# Mutating a nanobody against LolD

The target is lipoprotein-releasing system ATP-binding protein LolD, from Pseudomonadota.

Target sequence: MSNLIECRQVSYHYNSGKVETPVLEALNLSISSGESIAILGQSGCGKSTLLNLLGGMSQPSKGEVHLNGANLGKLSEDKITELRAQHLGFVYQFHHLLKDFSALDNVAMPLLIRGDDKQAALTSAGELLSKVGLQDRLDHRPAELSGGERQRVAIARALITQPSCLLADEPTGNLDARNAADVLGLMIELNQAQNSALVMVTHDKKIAQKMQRILILENGQLSES

Starting nanobody, numbered sequentially along the chain: DVQLVESGGGLVQAGGSLGLSCAASGTTSKIYLMGWYRQAPGKQREMVATSFGGKLIKYADSAKGRFTISRDNAKNTVYLQMNSLKPEDTAVYYCNYMAMDQIGLLKDYWGQGTQVTVSS

Backbone model:
Amino acid sequence: MSNLIECRQVSYHYNSGKVETPVLEALNLSISSGESIAILGQSGCGKSTLLNLLGGMSQPSKGEVHLNGANLGKLSEDKITELRAQHLGFVYQFHHLLKDFSALDNVAMPLLIRGDDKQAALTSAGELLSKVGLQDRLDHRPAELSGGERQRVAIARALITQPSCLLADEPTGNLDARNAADVLGLMIELNQAQNSALVMVTHDKKIAQKMQRILILENGQLSES
Amino acid sequence: DVQLVESGGGLVQAGGSLGLSCAASGTTSKIYLMGWYRQAPGKQREMVATSFGGKLIKYADSAKGRFTISRDNAKNTVYLQMNSLKPEDTAVYYCNYMAMDQIGLLKDYWGQGTQVTVSS
Repeated sequence: MSNLIECRQVSYHYNSGKVETPVLEALNLSISSGESIAILGQSGCGKSTLLNLLGGMSQPSKGEVHLNGANLGKLSEDKITELRAQHLGFVYQFHHLLKDFSALDNVAMPLLIRGDDKQAALTSAGELLSKVGLQDRLDHRPAELSGGERQRVAIARALITQPSCLLADEPTGNLDARNAADVLGLMIELNQAQNSALVMVTHDKKIAQKMQRILILENGQLSES
Repeated sequence: DVQLVESGGGLVQAGGSLGLSCAASGTTSKIYLMGWYRQAPGKQREMVATSFGGKLIKYADSAKGRFTISRDNAKNTVYLQMNSLKPEDTAVYYCNYMAMDQIGLLKDYWGQGTQVTVSS
């Protein structure tokens, strides 16, 4: 099996003034195509830091992160950005939708950034929004949507490019229990339909148990559950 | 960092026209959203026009039919052509743009503003 994302002896620390604070210590991780993984840990343990490293949004202090065989540490920022655009989708706890644009526009944006024809991008976005149950909300702005509806738009935006891997950072943490279950189920279903890998960081054991693999992040290291 | 420089403001009589421009400089390879906002004395800042990639354009109701936003991606410059100006268009006009990585992070930059005054 080829590894889609691989961490090789990854360490990370951040600096707060003159103090280095270790977060991850010699971490190894391999993510295969089509795999679903939960990274479970308590708040502040480094879950978001790990996800940022997997997505090439930061570089490790030691070790290497490889995306589709490419060592991200040896690439320019422009090349890393191209690889993210080709292979990765992101869902965050807070949706980051553009407030002055409709749900349809927000979902089409990654295709427009990629250079797709405007009408083709809008058509594809409309079809995906219908699959997330928002066919009657295409022209609505984020302020006109519920929290659960906003997160469904964010999920559609993350998946519109059909990425090889979806990276999710507490994707339902801002939702009540019923909406969280509905949104989580939708995200998993759509991701599986694209045969995309899914890496989710969460503190919630119930959410983590819906993934094929559960990894525990504790004391800067990963272990199998 | 990105720096924004507005130009083109000034005094104009009602019914006249003005063209504003805003050039973005700094280290960014992609600019996804550029727009114009305005703030009249004692009022909150409001959107006038926004453009995403030159392909998705939105206008405030007060601007439709009179104002036209355009952009030159090669120069990282956004323009606002304002026609049929009215005294209520008097405001400081601000250039805004968001640089968005494919990871969805947005960095929000604002210019210093340029005054537009429309006399009766």

Every structure and binding effect described here is computed rather than measured.

## Trial 1: p.Phe52Trp

The predicted effect of p.Phe52Trp is strongly negative. In CDR2, Phe52 rests against a hydrophobic patch of target Phe101, Met109, Leu112 and Ile113. Tryptophan's extra bulk may suit this patch less well, but the variant has no reliable pose to confirm it.

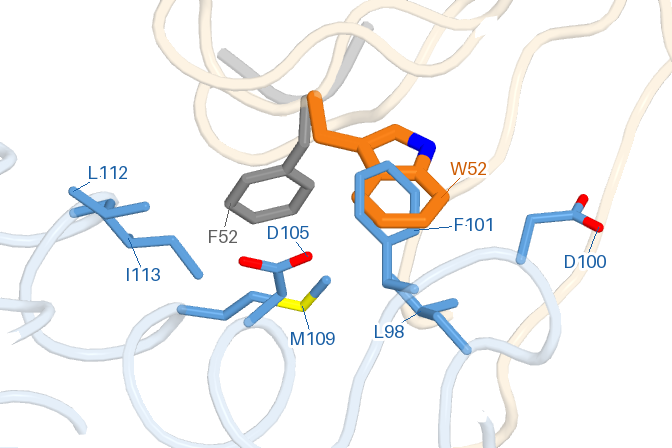
Close-up of p.Phe52Trp overlaid on the parent's pose, with the old side chain gray, the new orange, and target residues including Phe101 and Met109 blue. Dashes in these pictures mark polar contacts in a single prediction; the text goes by what most predictions agree on, which may be fewer bonds.

## Trial 2: p.Lys55Leu/p.Met100Ile/p.Gln102Ser/p.Ile103Leu

This variant is predicted to bind worse than the parent sequence. Originally, CDR2's Lys55 hydrogen-bonds to target Asp116 and Lys118. In CDR3, Met100 grazes target Ile113, Gln102 meets target Ala85 and Ile113, and Ile103 lies against target Met57, Arg84 and Phe90. The variant cannot be placed confidently, leaving the cause unclear.

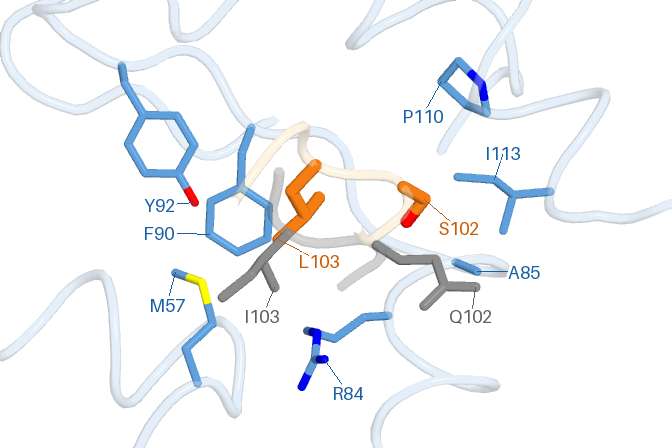
Mutations p.Ile103Leu/p.Gln102Ser near target Met57, Arg84, Ala85 and Phe90.

## Trial 3: p.Ile31Asn/p.Gly104Tyr

The calculation strongly favors this pair, which enters the parent sequence. Neither old residue holds a steady contact. Now Asn31 in CDR1 touches target Ile113, while Tyr104 in CDR3 reaches target Tyr92, Pro110 and Arg157. A large side chain plausibly fills space that glycine leaves empty, although neither mutation is tested alone.

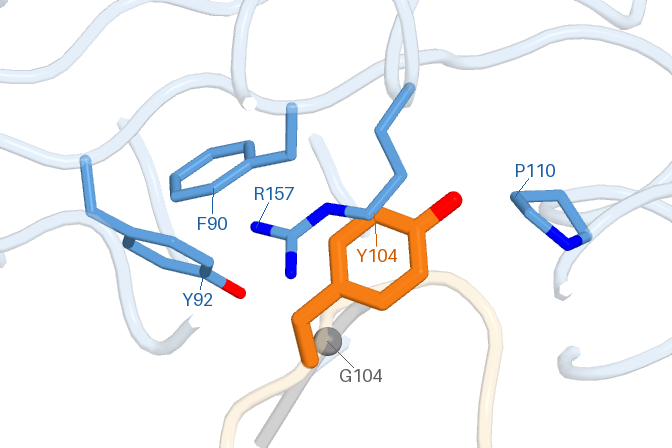
Mutation p.Gly104Tyr with target Phe90, Tyr92, Pro110 and Arg157.

## Trial 4: p.Leu106Gln

With p.Leu106Gln, the nanobody is expected to be a stronger binder, and the mutation is kept. This CDR3 position trades packing against target Leu98 for a hydrogen bond to the backbone of target His96, which leucine's side chain cannot form. Binder Ile103 and Tyr104 also gain packing, which may contribute.

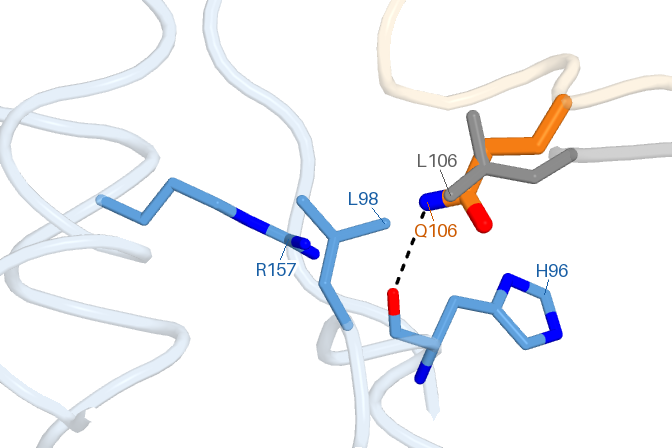
Mutation p.Leu106Gln beside target His96, Leu98 and Arg157.

## Trial 5: p.Leu33Ile/p.Phe52Ile

The predicted effect is negative, so the parent sequence stands. CDR1 residue 33 shifts from target Leu98 and Phe101 to Met109 and Ile113. Binder residue 52 gains target Phe101 but loses Leu112 and Ile113. Isoleucine may cover this patch less fully than a phenyl ring, though either mutation could be responsible.

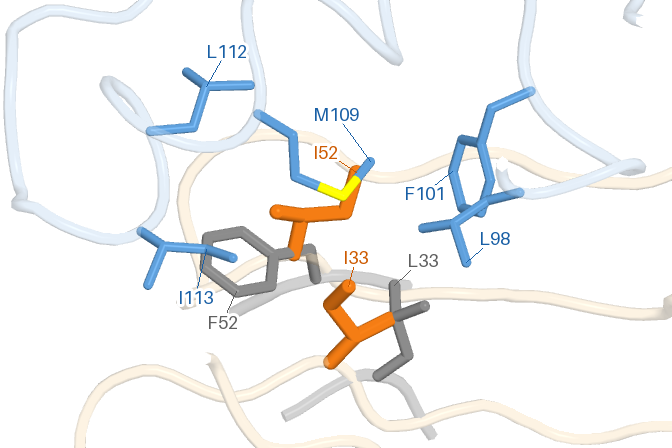
Mutations p.Phe52Ile/p.Leu33Ile among target Leu98, Phe101, Met109, Leu112 and Ile113.

## Trial 6: p.Leu33Asn/p.Lys58Arg/p.Asp101Asn

This combination is disfavored by the calculation and dropped. In CDR2, Arg58 preserves lysine's packing against target Phe101 and its salt bridge to target Asp105. CDR3 residue 101 only brushes the target in either form. Polar Asn33 loses target Leu98, and binder Met100 loses target Ile113, so reduced hydrophobic contact is a possible cause.

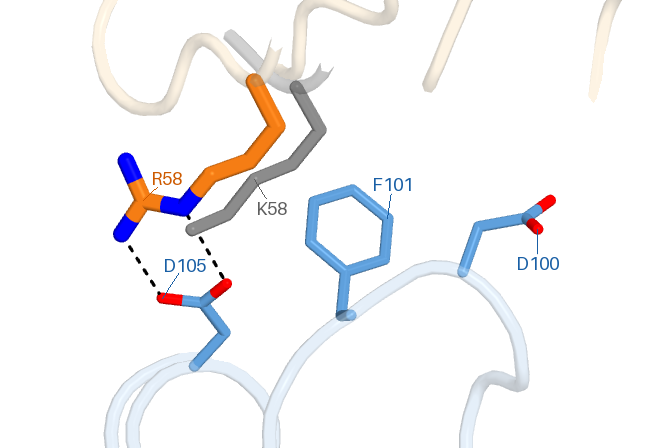
Mutation p.Lys58Arg with target Asp100, Phe101 and Asp105.

## Trial 7: p.Lys58Asn

The p.Lys58Asn variant is expected to be a weaker binder than the parent sequence. Short, neutral asparagine hydrogen-bonds to the backbone of target Asp100 but gives up both the Phe101 packing and the Asp105 salt bridge. The new bond apparently does not compensate.

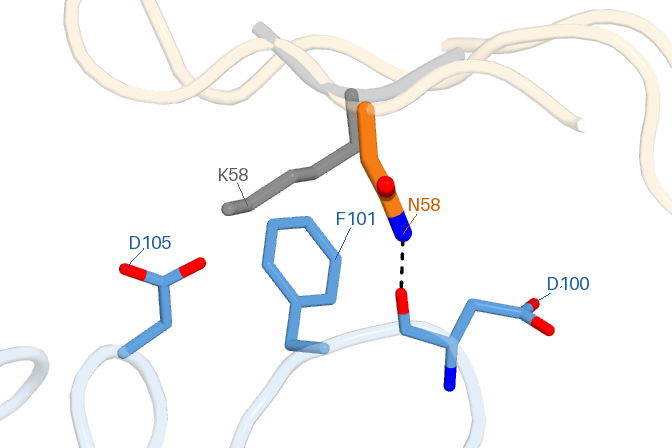
Mutation p.Lys58Asn near target Asp100, Phe101 and Asp105.

## Trial 8: p.Lys58Phe

The calculation disfavors p.Lys58Phe, and lysine stays. The ring contacts target Phe101, Asp105 and Met109 but cannot form a salt bridge, while binder Asn31 and Phe52 lose packing. Together with the asparagine result, this suggests that positive charge matters here.

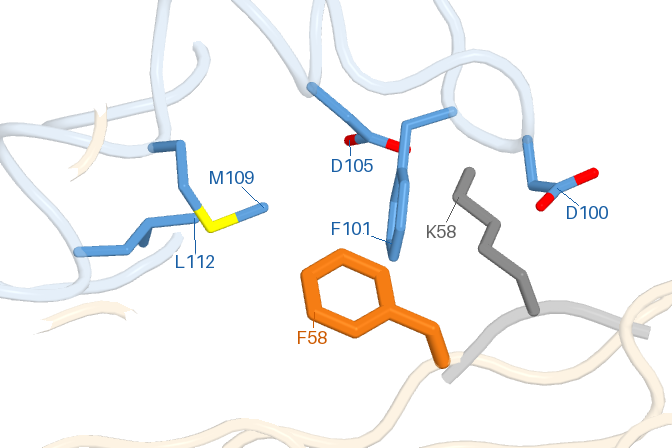
Mutation p.Lys58Phe beside target Phe101, Asp105 and Met109.

## Trial 9: p.Lys55Leu/p.Met100Ile/p.Leu105Gln

This variant is predicted to bind better and becomes the parent sequence. Leu55 retains the hydrogen bond to target Lys118, since it uses the binder's backbone. Ile100 holds target Met109 and Ile113 but releases Leu98, and CDR3's Gln105 loses target Met57.

Meanwhile, binder Ile103 moves from target Met109 and Ile113 to Met57 and Phe90, and binder Gln102 gains target Ala85. The benefit may come from this resettling of CDR3.

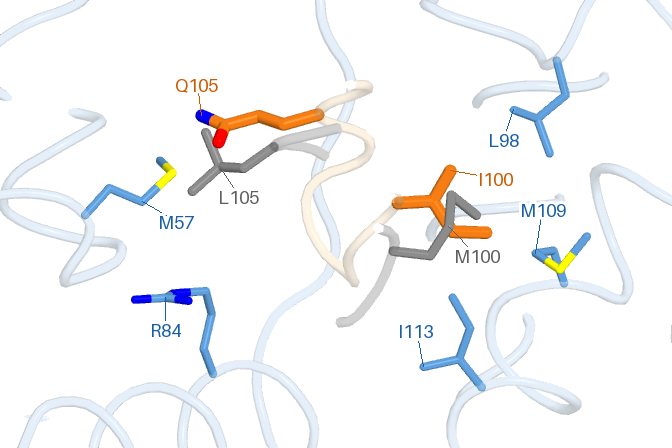
Mutations p.Met100Ile/p.Leu105Gln with target Met57, Leu98, Met109 and Ile113.

## Trial 10: p.Asn31Asp/p.Ile100Val

The predicted effect is roughly neutral, leaving the parent sequence unchanged. Asp31 touches target Ile113 as asparagine does. The smaller Val100 loses target Met109 and only skims Leu98 and Ile113. The contacts do not explain why this costs so little.

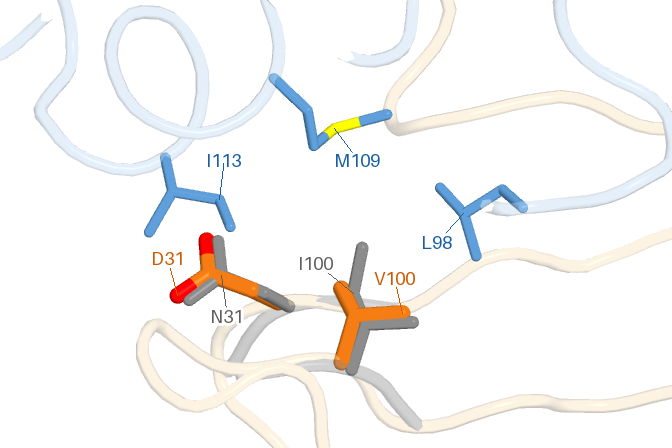
Mutations p.Ile100Val/p.Asn31Asp near target Leu98, Met109 and Ile113.

## Trial 11: p.Gln102Thr/p.Ile103Leu/p.Tyr104Glu/p.Gln106Glu

This CDR3 variant is predicted to bind far worse and is discarded. Thr102 loses target Ala85. Leu103 keeps target Met57 but loses Phe90 and a backbone hydrogen bond to Tyr92. Neither glutamate finds a steady partner, so residue 104's packing and residue 106's hydrogen bond disappear. Carboxylates are costly to remove from water and may suit this largely nonpolar surface poorly.

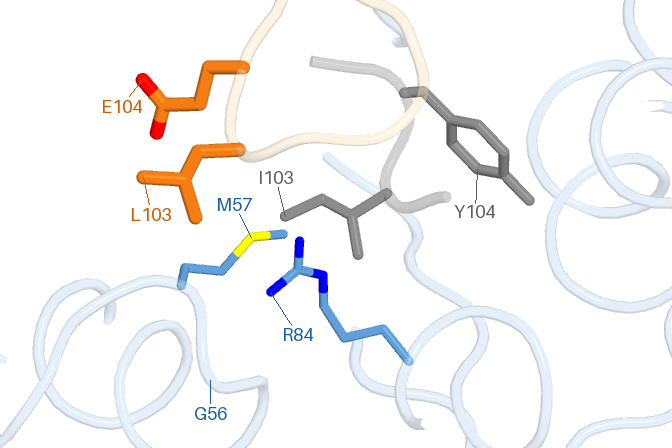
Mutations p.Tyr104Glu/p.Ile103Leu, with the parent overlaid on the new pose, near target Gly56, Met57 and Arg84.

## Trial 12: p.Phe52Trp/p.Gln102Arg/p.Ile103Asn/p.Tyr104Val

A much weaker binder is expected, and the parent sequence is retained. Trp52 and Asn103 keep their predecessors' contacts, and Arg102 hydrogen-bonds to the backbone of target Ala85. However, the short Val104 exchanges target Phe90, Tyr92 and Arg157 for Met57, and binder Gln106 loses its hydrogen bond. These losses may matter, but tryptophan alone is already strongly disfavored in trial 1.

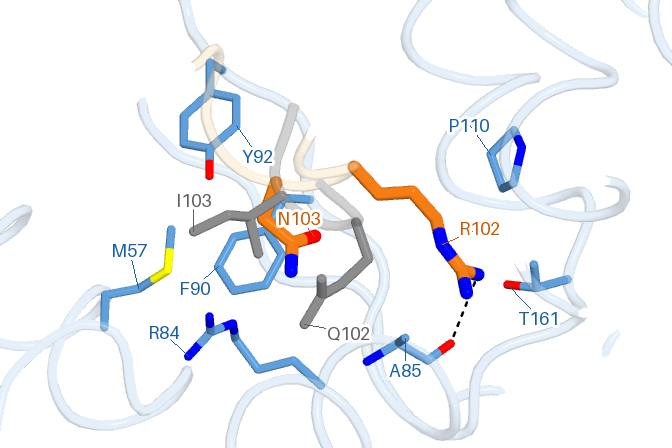
Mutations p.Gln102Arg/p.Ile103Asn among target Met57, Ala85, Phe90, Tyr92 and Pro110.

## Trial 13: p.Leu33Ile/p.Met98Ile/p.Gln102Ser/p.Tyr104Met

The predicted effect is positive, and all these mutations carry forward. Ile33 adds target Leu98 to its Phe101 contact, CDR3's Ile98 gives up a marginal touch, and Ser102 still meets target Ala85. Flexible, hydrophobic Met104 lies against target Leu98, Met109 and Arg157, suggesting that this position needs no aromatic ring. No single mutation can be credited.

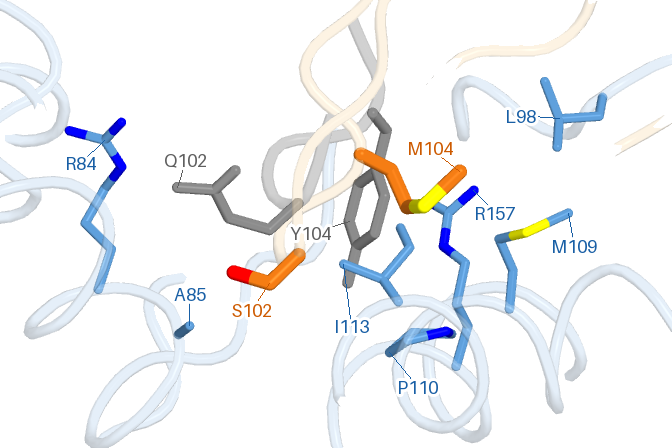
Mutations p.Tyr104Met/p.Gln102Ser with target Ala85, Leu98, Met109 and Arg157.

## Trial 14: p.Asp101Thr/p.Gln106Met

The calculation disfavors this pair. In the parent sequence, Asp101 forms a salt bridge with target Arg84, whereas Thr101 merely grazes target Thr81. Met106 replaces the hydrogen bond to target His96 with packing against Leu98. The lost polar interactions probably contribute, alongside reduced packing by binder Phe52, Ile100 and Ser102.

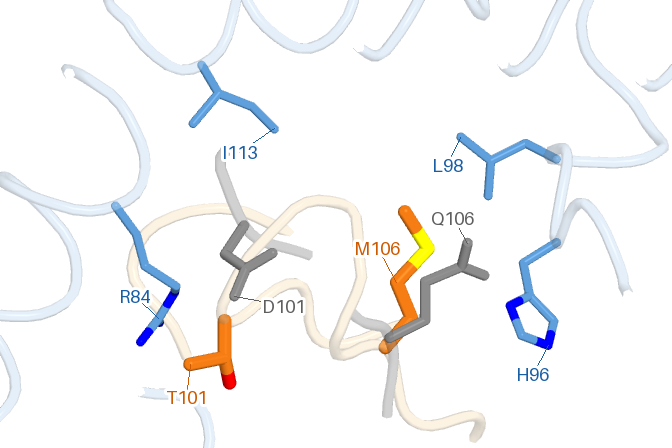
Mutations p.Gln106Met/p.Asp101Thr beside target Arg84, His96 and Leu98.

## What LolD wants from a binder

The best design comes from trial 13. It has a confidently modelled interface and is predicted to bind far better than the starting nanobody.

Final sequence: DVQLVESGGGLVQAGGSLGLSCAASGTTSKNYIMGWYRQAPGKQREMVATSFGGLLIKYADSAKGRFTISRDNAKNTVYLQMNSLKPEDTAVYYCNYIAIDSIMQQKDYWGQGTQVTVSS

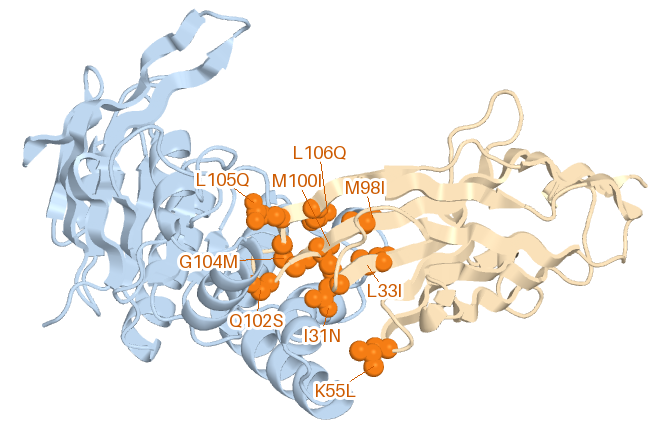
The final complex, with LolD pale blue, the nanobody pale orange, and side chains that differ from the start as orange spheres.

The predictions favor hydrophobic coverage of target Leu98, Phe101, Met109, Leu112 and Ile113, supplied by binder Ile33, Phe52, Leu56 and Ile100. They also favor isoleucine at binder position 103, against target Met57 and Phe90, and a large uncharged residue at 104, such as methionine or tyrosine, reaching target Arg157.

Around this core, the favored design has matched polar partners: positive Lys58 for target Asp105, negative Asp101 for target Arg84, Gln106 for the backbone of target His96, and framework Tyr37 for target Asp100.

On the binder, the calculations argue against tryptophan at 52, neutral replacements at 58 and nonpolar residues at 106. Glutamate at 104 or 106, valine at 104 and replacements of Ile103 also look unfavorable, although that evidence comes only from combined mutations.